# Side-chain replacements in a minibinder against an ATP-binding protein

The starting design was a 63-residue helical minibinder that laid its second and third helices across a tryptophan-rich set of strands on its target, an ATP-binding protein.

Target sequence: MDARRARAHEYLAEELDAYAHWYVAPASSSGGHFLTLTLFAECGNAARAARGQTAEFLRGAGADDVVDDARLIVSELVGNVVNHAVPEPSLSRPDGSRRIDVEFKMWPKWLFIGVADEDSTPPLLPLGDTFSPDLLGPLSEAVLPDSGRGLLIVQRLAAAVWWTPKDGGGKTVWCRLDLDGASGGASS

Starting design: MSIFEKAAIKYAGKSEELQDDILFLKGNYDALKASGDINKDNNERLRSELEDKLIEILEDFDS

The two are predicted to dock like this:
Amino acid sequence: MDARRARAHEYLAEELDAYAHWYVAPASSSGGHFLTLTLFAECGNAARAARGQTAEFLRGAGADDVVDDARLIVSELVGNVVNHAVPEPSLSRPDGSRRIDVEFKMWPKWLFIGVADEDSTPPLLPLGDTFSPDLLGPLSEAVLPDSGRGLLIVQRLAAAVWWTPKDGGGKTVWCRLDLDGASGGASS
Amino acid sequence: MSIFEKAAIKYAGKSEELQDDILFLKGNYDALKASGDINKDNNERLRSELEDKLIEILEDFDS
């Protein structure tokens, strides 16, 4: 109930954006907190909207410790979709819009953040690919393509980064943040 | 049969949320297993952590 009201206060795009943000209210559950956001890359404030909803969700769930890192991760992942994603032809829309889904899955000690797009190209995961001889020599962000620079930032902030393909095309890039749990147990 | 498949069968019908959690962990485990050997030590660590999380959520459900 409270999560639904809080999401109604989330940043909803103005009428000038071509596509309304859809806000799926998660069922509050004893097993964890869940939120899914649908955005479109062509809406001018997709990353900003996603960051704001990230902050509100995590503060509402008592995960204040990770809000800043999670906002930066979401900004980089959504920005990668906006700047680089090329949808599968079967997912292309006549108006050229590109769908983004941001998912949050939370357990007491883990936060999973997933950003889904319509581009099936595997992401470049610089630290996951560091066994490549070409990447082991340079430690500078300057040798990575622009999409890899954002993922390097995400890999340095998150405890783990990986990806999954989607049925029907596209992919989700996942990251995990480790939650202390100590802030959730504070009573005063 | 993987521990995720065993859990999906044993706990079928017990809780829709639990089933969703099992399938979420399984999907990520299977994708990591299929991704090859690049950075395999980190990949194996992540898969082991997903297995440990599965056990944790099942123990919490049963308690």
């Amino acid at each position: 109930m409270d999560a639904r009201r809080a999401r109604a206060h989330e940043y909803l795009a103005e009428e000038l954006d071509a596509y309304a943000h859809w806000y799926v209210a998660p069922a509050s559950s004893s097993g964890g907190h869940f939120l899914t956001l649908t955005l479109f890359a062509e809406c001018g404030n997709a990353a900003r909207a996603a960051r704001g909803q990230t902050a509100e969700f995590l503060r509402g769930a008592g995960a204040d410790d990770v809000v800043d890192d999670a906002r930066l991760i979401v900004s980089e992942l959504v920005g990668n979709v906006v700047n680089h994603a090329v949808p599968e032809p079967s997912l292309s829309r006549p108006d050229g819009s590109r769908r983004i889904d941001v998912e949050f899955k939370m357990w007491p000690k883990w936060l999973f953040i997933g950003v889904a797009d319509e581009d099936s190209t595997p992401p470049l995961l610089p630290l996951g690919d560091t066994f490549s001889p070409d990447l082991l020599g340079p430690l500078s962000e300057a040798v990575l393509p622009d999409s890899g620079r954002g993922l390097l930032i995400v890999q340095r902030l998150a405890a783990a980064v990986w990806w999954t393909p989607k049925d029907g095309g596209g992919k989700t890039v996942w990251c995990r943040l480790d939650l202390d749990g100590a802030s959730g147990g504070a009573s005063s | 049969m993987s521990i995720f498949e065993k859990a999906a069968i044993k706990y079928a019908g017990k809780s829709e949320e639990l089933q969703d959690d099992i399938l979420f962990l399984k999907g990520n485990y299977d994708a990591l297993k299929a991704s090859g050997d690049i950075n395999k030590d980190n990949n194996e660590r992540l898969r082991s952590e997903l297995e440990d999380k599965l056990i944790e959520i099942l123990e919490d459900f049963d308690s």

On helix 2, the binder's Phe24 sat among target Lys105, Trp107, Phe112 and Trp174, while its Asn28 hydrogen-bonded to target Trp162 and Trp174. Helix 3 covered target Trp107, Trp110 and Phe112. Salt bridges joined binder Asp21 to target Lys105 and binder Glu49 to target Arg176. All structures and binding outcomes here were predicted, and none was measured.

## 1. L46Y

Binder Leu46, on helix 3, only grazed target Arg176. The binder bearing L46Y was predicted to underperform the starting design, which remained the current lead. The variant could not be placed reliably on the target, so its contacts are unknown. A tyrosine ring may simply have been too bulky here.

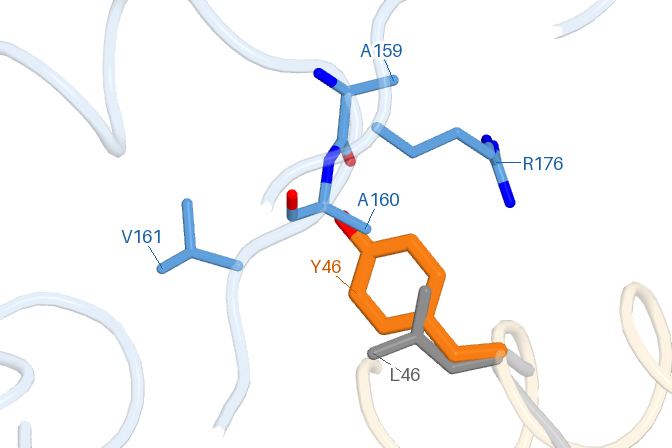
L46Y laid onto the earlier design's pose, with the old side chain gray, the new one orange, and target Ala159, Ala160, Val161 and Arg176 blue. Throughout, dashed lines are the polar contacts of just the one model drawn; only those that persist from model to model count as bonds in the text.

## 2. E49F

Besides its salt bridge to target Arg176, Glu49 on helix 3 rested against target Trp110. For the E49F variant, predicted binding was weaker than that of the current lead. No dependable pose emerged, but phenylalanine cannot form a salt bridge, and losing that pairing is a plausible cause.

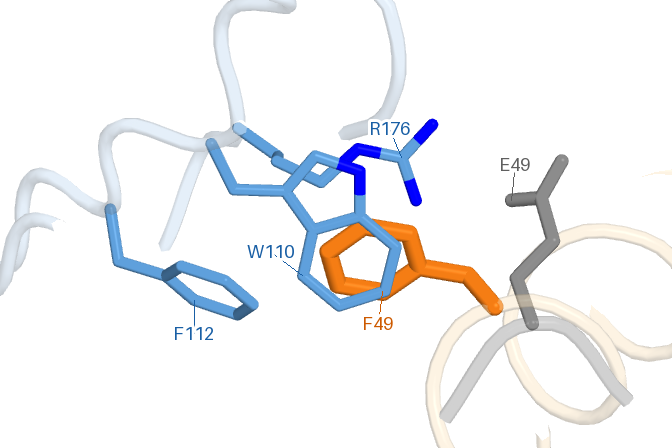
E49F laid onto the earlier design's pose, near target Trp110, Phe112 and Arg176.

## 3. K53M

Lys53, on helix 3, lay against target Trp107 and Trp110. Per the model, K53M probably enhanced recognition of the target by a large margin, and this design became the current lead.

Methionine kept both tryptophan contacts and also reached target Phe112. A flexible, uncharged chain likely suited this aromatic patch because it avoided the cost of partly burying a charge. The pose shifted too: binder Asp21 gained a hydrogen bond to target Trp107, binder Glu56 gained a salt bridge to target Lys109, and binder Leu25 moved from Trp107 to Phe112.

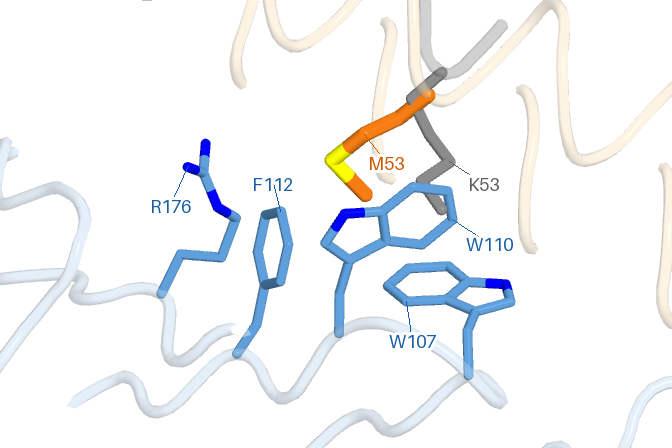
K53M with target Trp107, Trp110, Phe112 and Arg176.

## 4. E17F

In the current lead, Glu17 on helix 2 just brushed target Ser29, Ser30 and Gly32. The binder bearing E17F was predicted to perform like the lead, and the replacement was not kept. The ring found target Ala25, but a small nonpolar contact at the rim apparently added little.

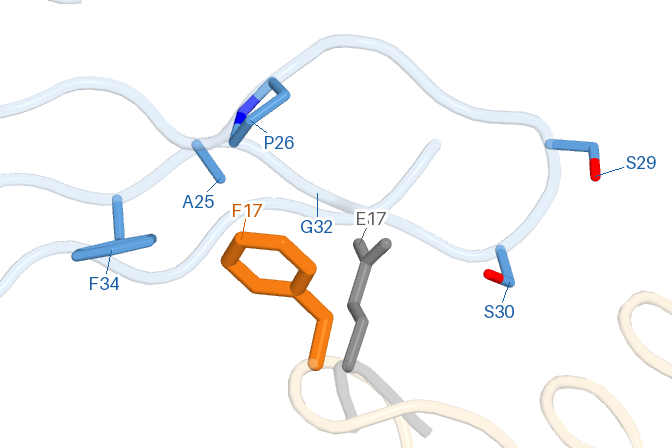
E17F with target Ala25, Ser29, Ser30 and Gly32.

## 5. E49D

Binder Glu49 still paired with target Arg176 in the shifted pose. Computed binding of the E49D variant was on par with that of the current lead, so glutamate stayed. The shorter aspartate preserved the salt bridge, while binder Ile38 gained contact with target Trp163 and binder Leu25 lost target Phe112. Together with E49F, this suggests that charge mattered more than reach at position 49.

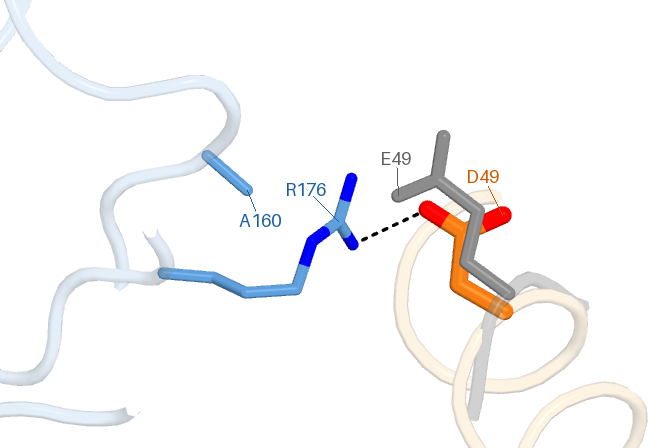
E49D with target Ala160 and Arg176.

## 6. I57V

Ile57, on helix 3, touched both Trp107 and Trp110 of the target. According to the model, I57V probably impaired recognition, and isoleucine was retained. Valine, one carbon smaller, held Trp107 but no longer reached Trp110, and binder Leu25 switched from target Phe112 to Trp107. Poorer coverage of the tryptophan pair was the likely cost.

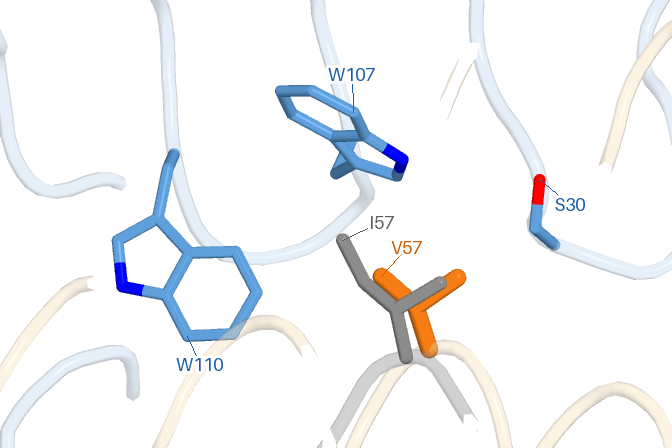
I57V with target Ser30, Trp107 and Trp110.

## 7. M53F

Binder Met53 nestled among target Trp107, Trp110 and Phe112. The binder bearing M53F was predicted to fall far short of the current lead, so methionine stayed. Phenylalanine contacted Trp110 and Phe112 but lost Trp107, and binder Leu25 came off Phe112. Being hydrophobic was evidently not enough, perhaps because a rigid ring could not follow the contours that methionine could.

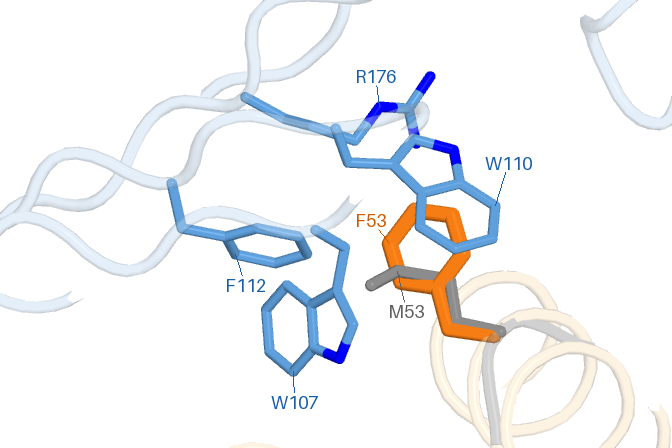
M53F with target Trp107, Trp110, Phe112 and Arg176.

## 8. F24W

Phe24, on helix 2, was surrounded by target Lys105, Trp107, Phe112 and Trp174. Modelled binding of the F24W variant was about equal to that of the current lead, which stood.

Tryptophan kept those neighbours and added a hydrogen bond to target Glu103. However, binder Asn28 lost its hydrogen bond to Trp174, and binder Leu25 traded Phe112 for Trp107. The site seemed to have room for a larger ring, with gains and losses roughly cancelling.

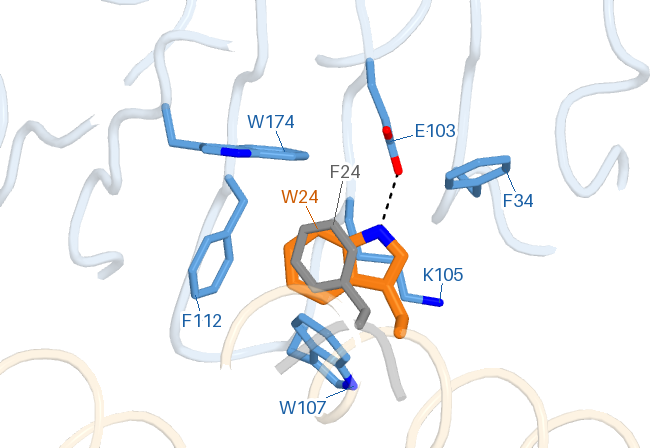
F24W with target Glu103, Lys105, Trp107, Phe112 and Trp174.

## 9. E56M

Glu56, on helix 3, formed a salt bridge with target Lys109 and leaned on target Trp110. Per the model, E56M probably weakened recognition, and it was dropped. Methionine touched both residues but offered the lysine no opposite charge, which likely explains the result. Binder Leu25 also lost target Phe112, although E49D had shown the same loss without a predicted penalty.

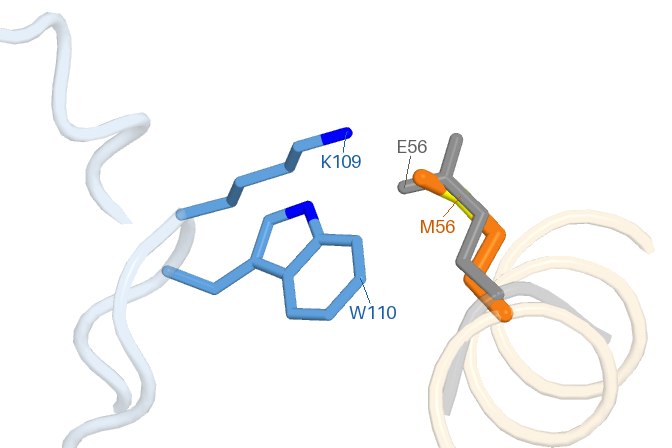
E56M with target Lys109 and Trp110.

## 10. N42E

Asn42, early in helix 3, rested against the target loop residue Asp129. The binder bearing N42E was predicted to match the current lead, and asparagine was kept. Glutamate made only glancing contact with target Gly128 and Val161. It may have turned away from the like charge of Asp129, at little apparent cost.

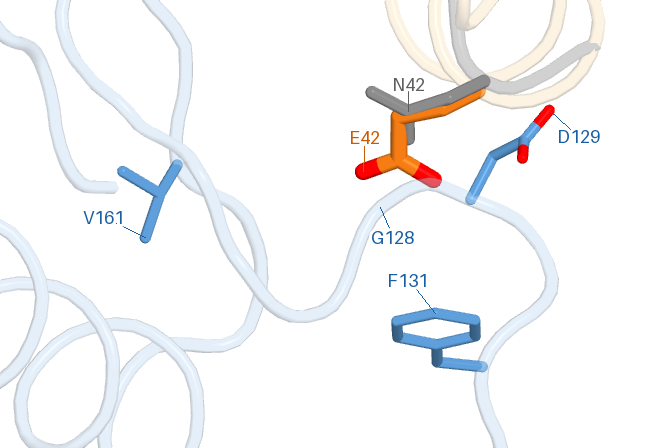
N42E with target Gly128, Asp129, Phe131 and Val161.

## 11. A31V

Ala31, on helix 2, contacted target Thr164. Expected binding of the A31V variant was level with that of the current lead, so alanine remained. Valine kept Thr164 and extended to target Pro165. There appeared to be space for a branched side chain, but the added contact brought no clear benefit.

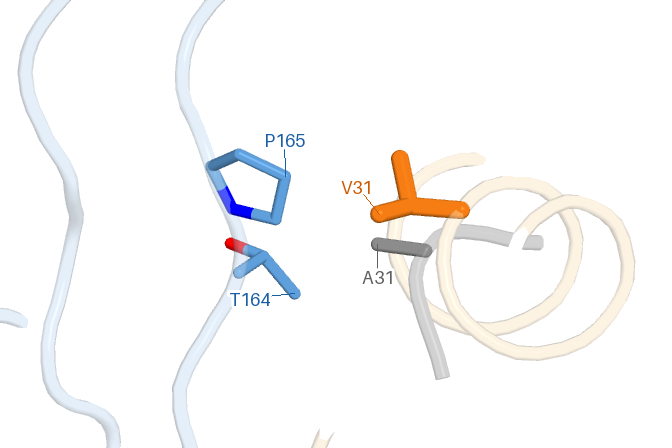
A31V with target Thr164 and Pro165.

## 12. L25G

Leu25, on helix 2, lay against target Phe112. The model indicated that L25G probably impaired recognition, and leucine stayed.

Glycine scarcely reached target Trp107, and the pose shifted. Binder Asp21, Met53 and Glu56 lost their packing against target Trp107, Phe112 and Trp110, respectively. Binder Glu49 picked up Trp110 and binder Leu50 picked up Trp107, but binder Arg45 came close to the like-charged target Arg176. Glycine removes nonpolar bulk and tends to destabilize helices, and either effect could have unsettled the interface.

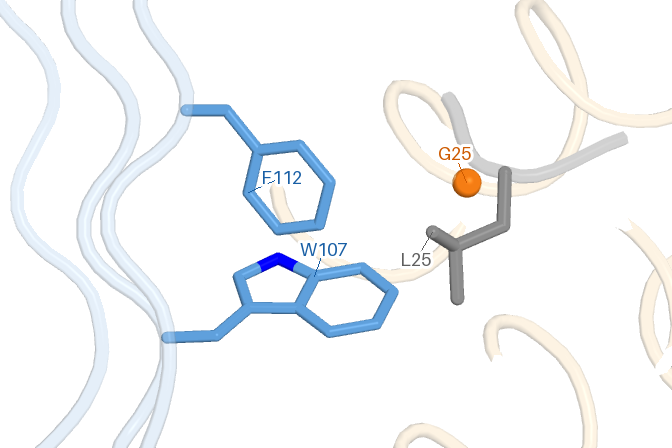
L25G with target Trp107 and Phe112.

## 13. D41E

Asp41, near the start of helix 3, had no consistent contact with the target. The binder bearing D41E was predicted to perform like the current lead and was not carried forward. Glutamate found no lasting partner either, so keeping the charge while adding a methylene presumably changed little.

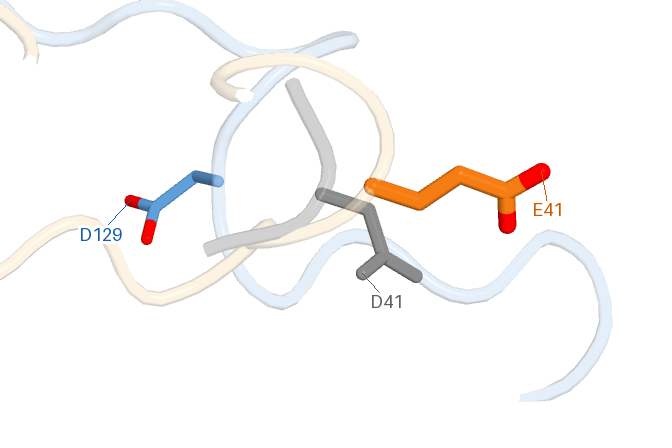
D41E with target Asp129.

## 14. D21V

Asp21, on helix 2, made a salt bridge to target Lys105 and both touched and hydrogen-bonded to target Trp107. Predicted binding of the D21V variant was far weaker than that of the current lead, so aspartate was retained.

Valine still touched Trp107 but could make neither polar interaction. On the neighbouring helix, binder Leu50 lost target Phe112 and binder Met53 lost Trp107. The carboxylate probably served as an anchor that helped align the nonpolar contacts around it.

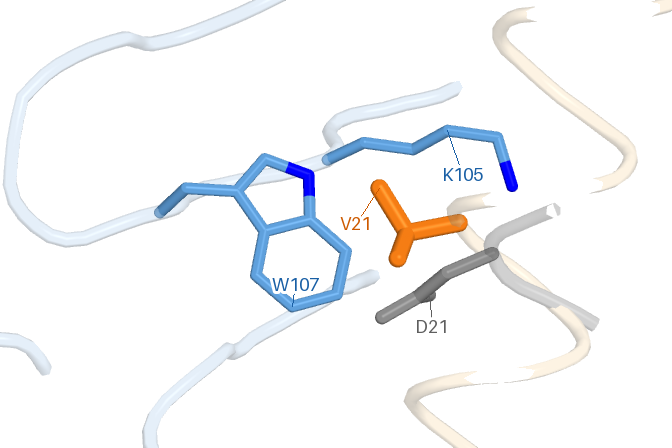
D21V with target Lys105 and Trp107.

## 15. L46V

In the current lead, binder Leu46 sat against target Trp162. Per the model, L46V probably enhanced recognition, and this design, which also carried K53M, became the current lead.

Valine kept the Trp162 contact, and the gains appeared elsewhere. Binder Asp41 now met target Asp129 and made a backbone hydrogen bond with it, while binder Leu25 added target Trp107. A more compact side chain may have let helix 3 settle closer, which would also fit the poorer prediction for tyrosine here.

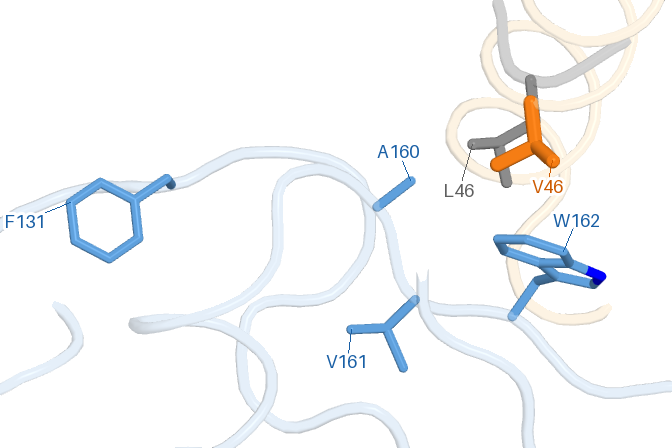
L46V with target Phe131, Ala160, Val161 and Trp162.

## 16. V46I

The target partner of binder Val46 was Trp162. Computed binding of the V46I variant was on par with that of the current lead, and valine stayed. Isoleucine touched target Ala160 as well as Trp162, while binder Asn42 lost a backbone hydrogen bond to target Asp129. Since isoleucine is as large as leucine, the beta branching it shares with valine may have mattered more than size alone.

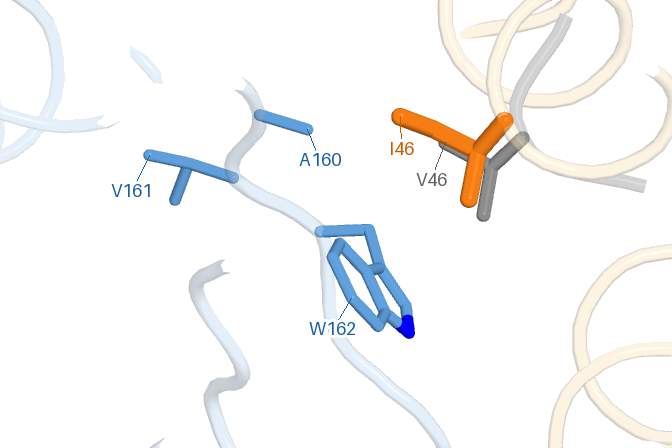
V46I with target Ala160, Val161 and Trp162.

## 17. L32M

Leu32 met target Trp162 from helix 2. The binder bearing L32M was predicted to do about as well as the current lead, which was unchanged. Methionine made the same contact, suggesting that either medium-sized nonpolar chain could cover this part of the ring.

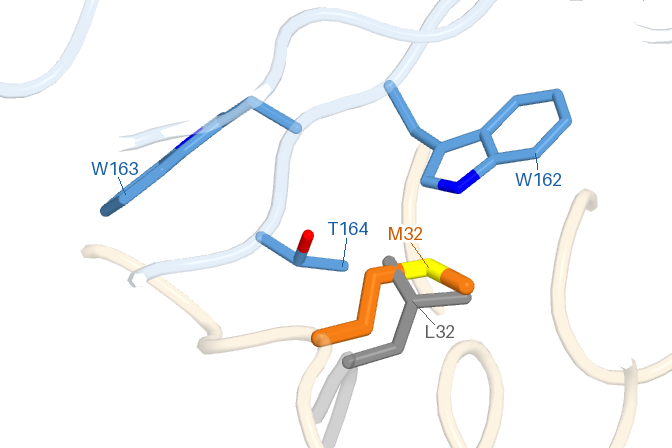
L32M with target Trp162, Trp163 and Thr164.

## 18. S35L

Ser35, at the end of helix 2, only skimmed target Trp163 and Pro165. According to the model, S35L probably improved recognition over the current lead, and the replacement was kept. Leucine settled against both residues, likely covering nonpolar ring surfaces that the small, polar serine had left exposed.

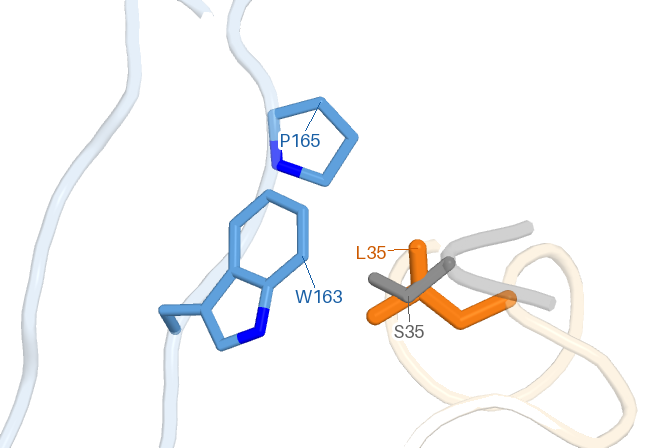
S35L with target Trp163 and Pro165.

## The best design and what the target wants

The best design overall was K53M+L46V+S35L. Its predicted binding was far better than that of the starting design, and its interface was modelled with confidence.

Final sequence: MSIFEKAAIKYAGKSEELQDDILFLKGNYDALKALGDINKDNNERVRSELEDMLIEILEDFDS

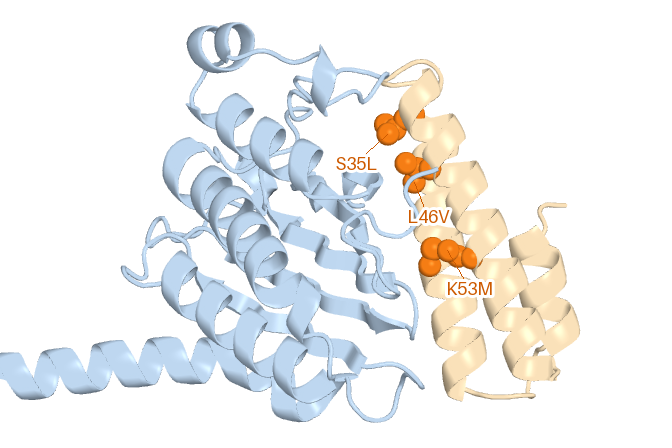
The whole final complex, with the target pale blue, the binder pale orange, and the side chains of K53M+L46V+S35L as orange spheres.

The predictions favor nonpolar side chains shaped to fit the target's aromatic surface. Around target Trp107, Trp110 and Phe112, that means a flexible methionine at binder position 53, isoleucine at 57, leucine at 25, and phenylalanine or tryptophan at 24. Beside target Trp162, they favor valine or isoleucine at binder position 46 and accept leucine or methionine at 32. Leucine at 35 extends the coverage to target Trp163 and Pro165.

They also favor acidic binder residues facing the target's positive charges: above all Asp21 for Lys105, along with Glu56 for Lys109 and either acid at 49 for Arg176. Binder positions 17, 31, 41 and 42 looked more forgiving, although each saw only one replacement.

On these predictions, the things to avoid are trading those salt bridges for hydrophobic contact, putting aromatic rings at 46 or 53, leaving a lysine at 53, and trimming the side chains at 25 or 57.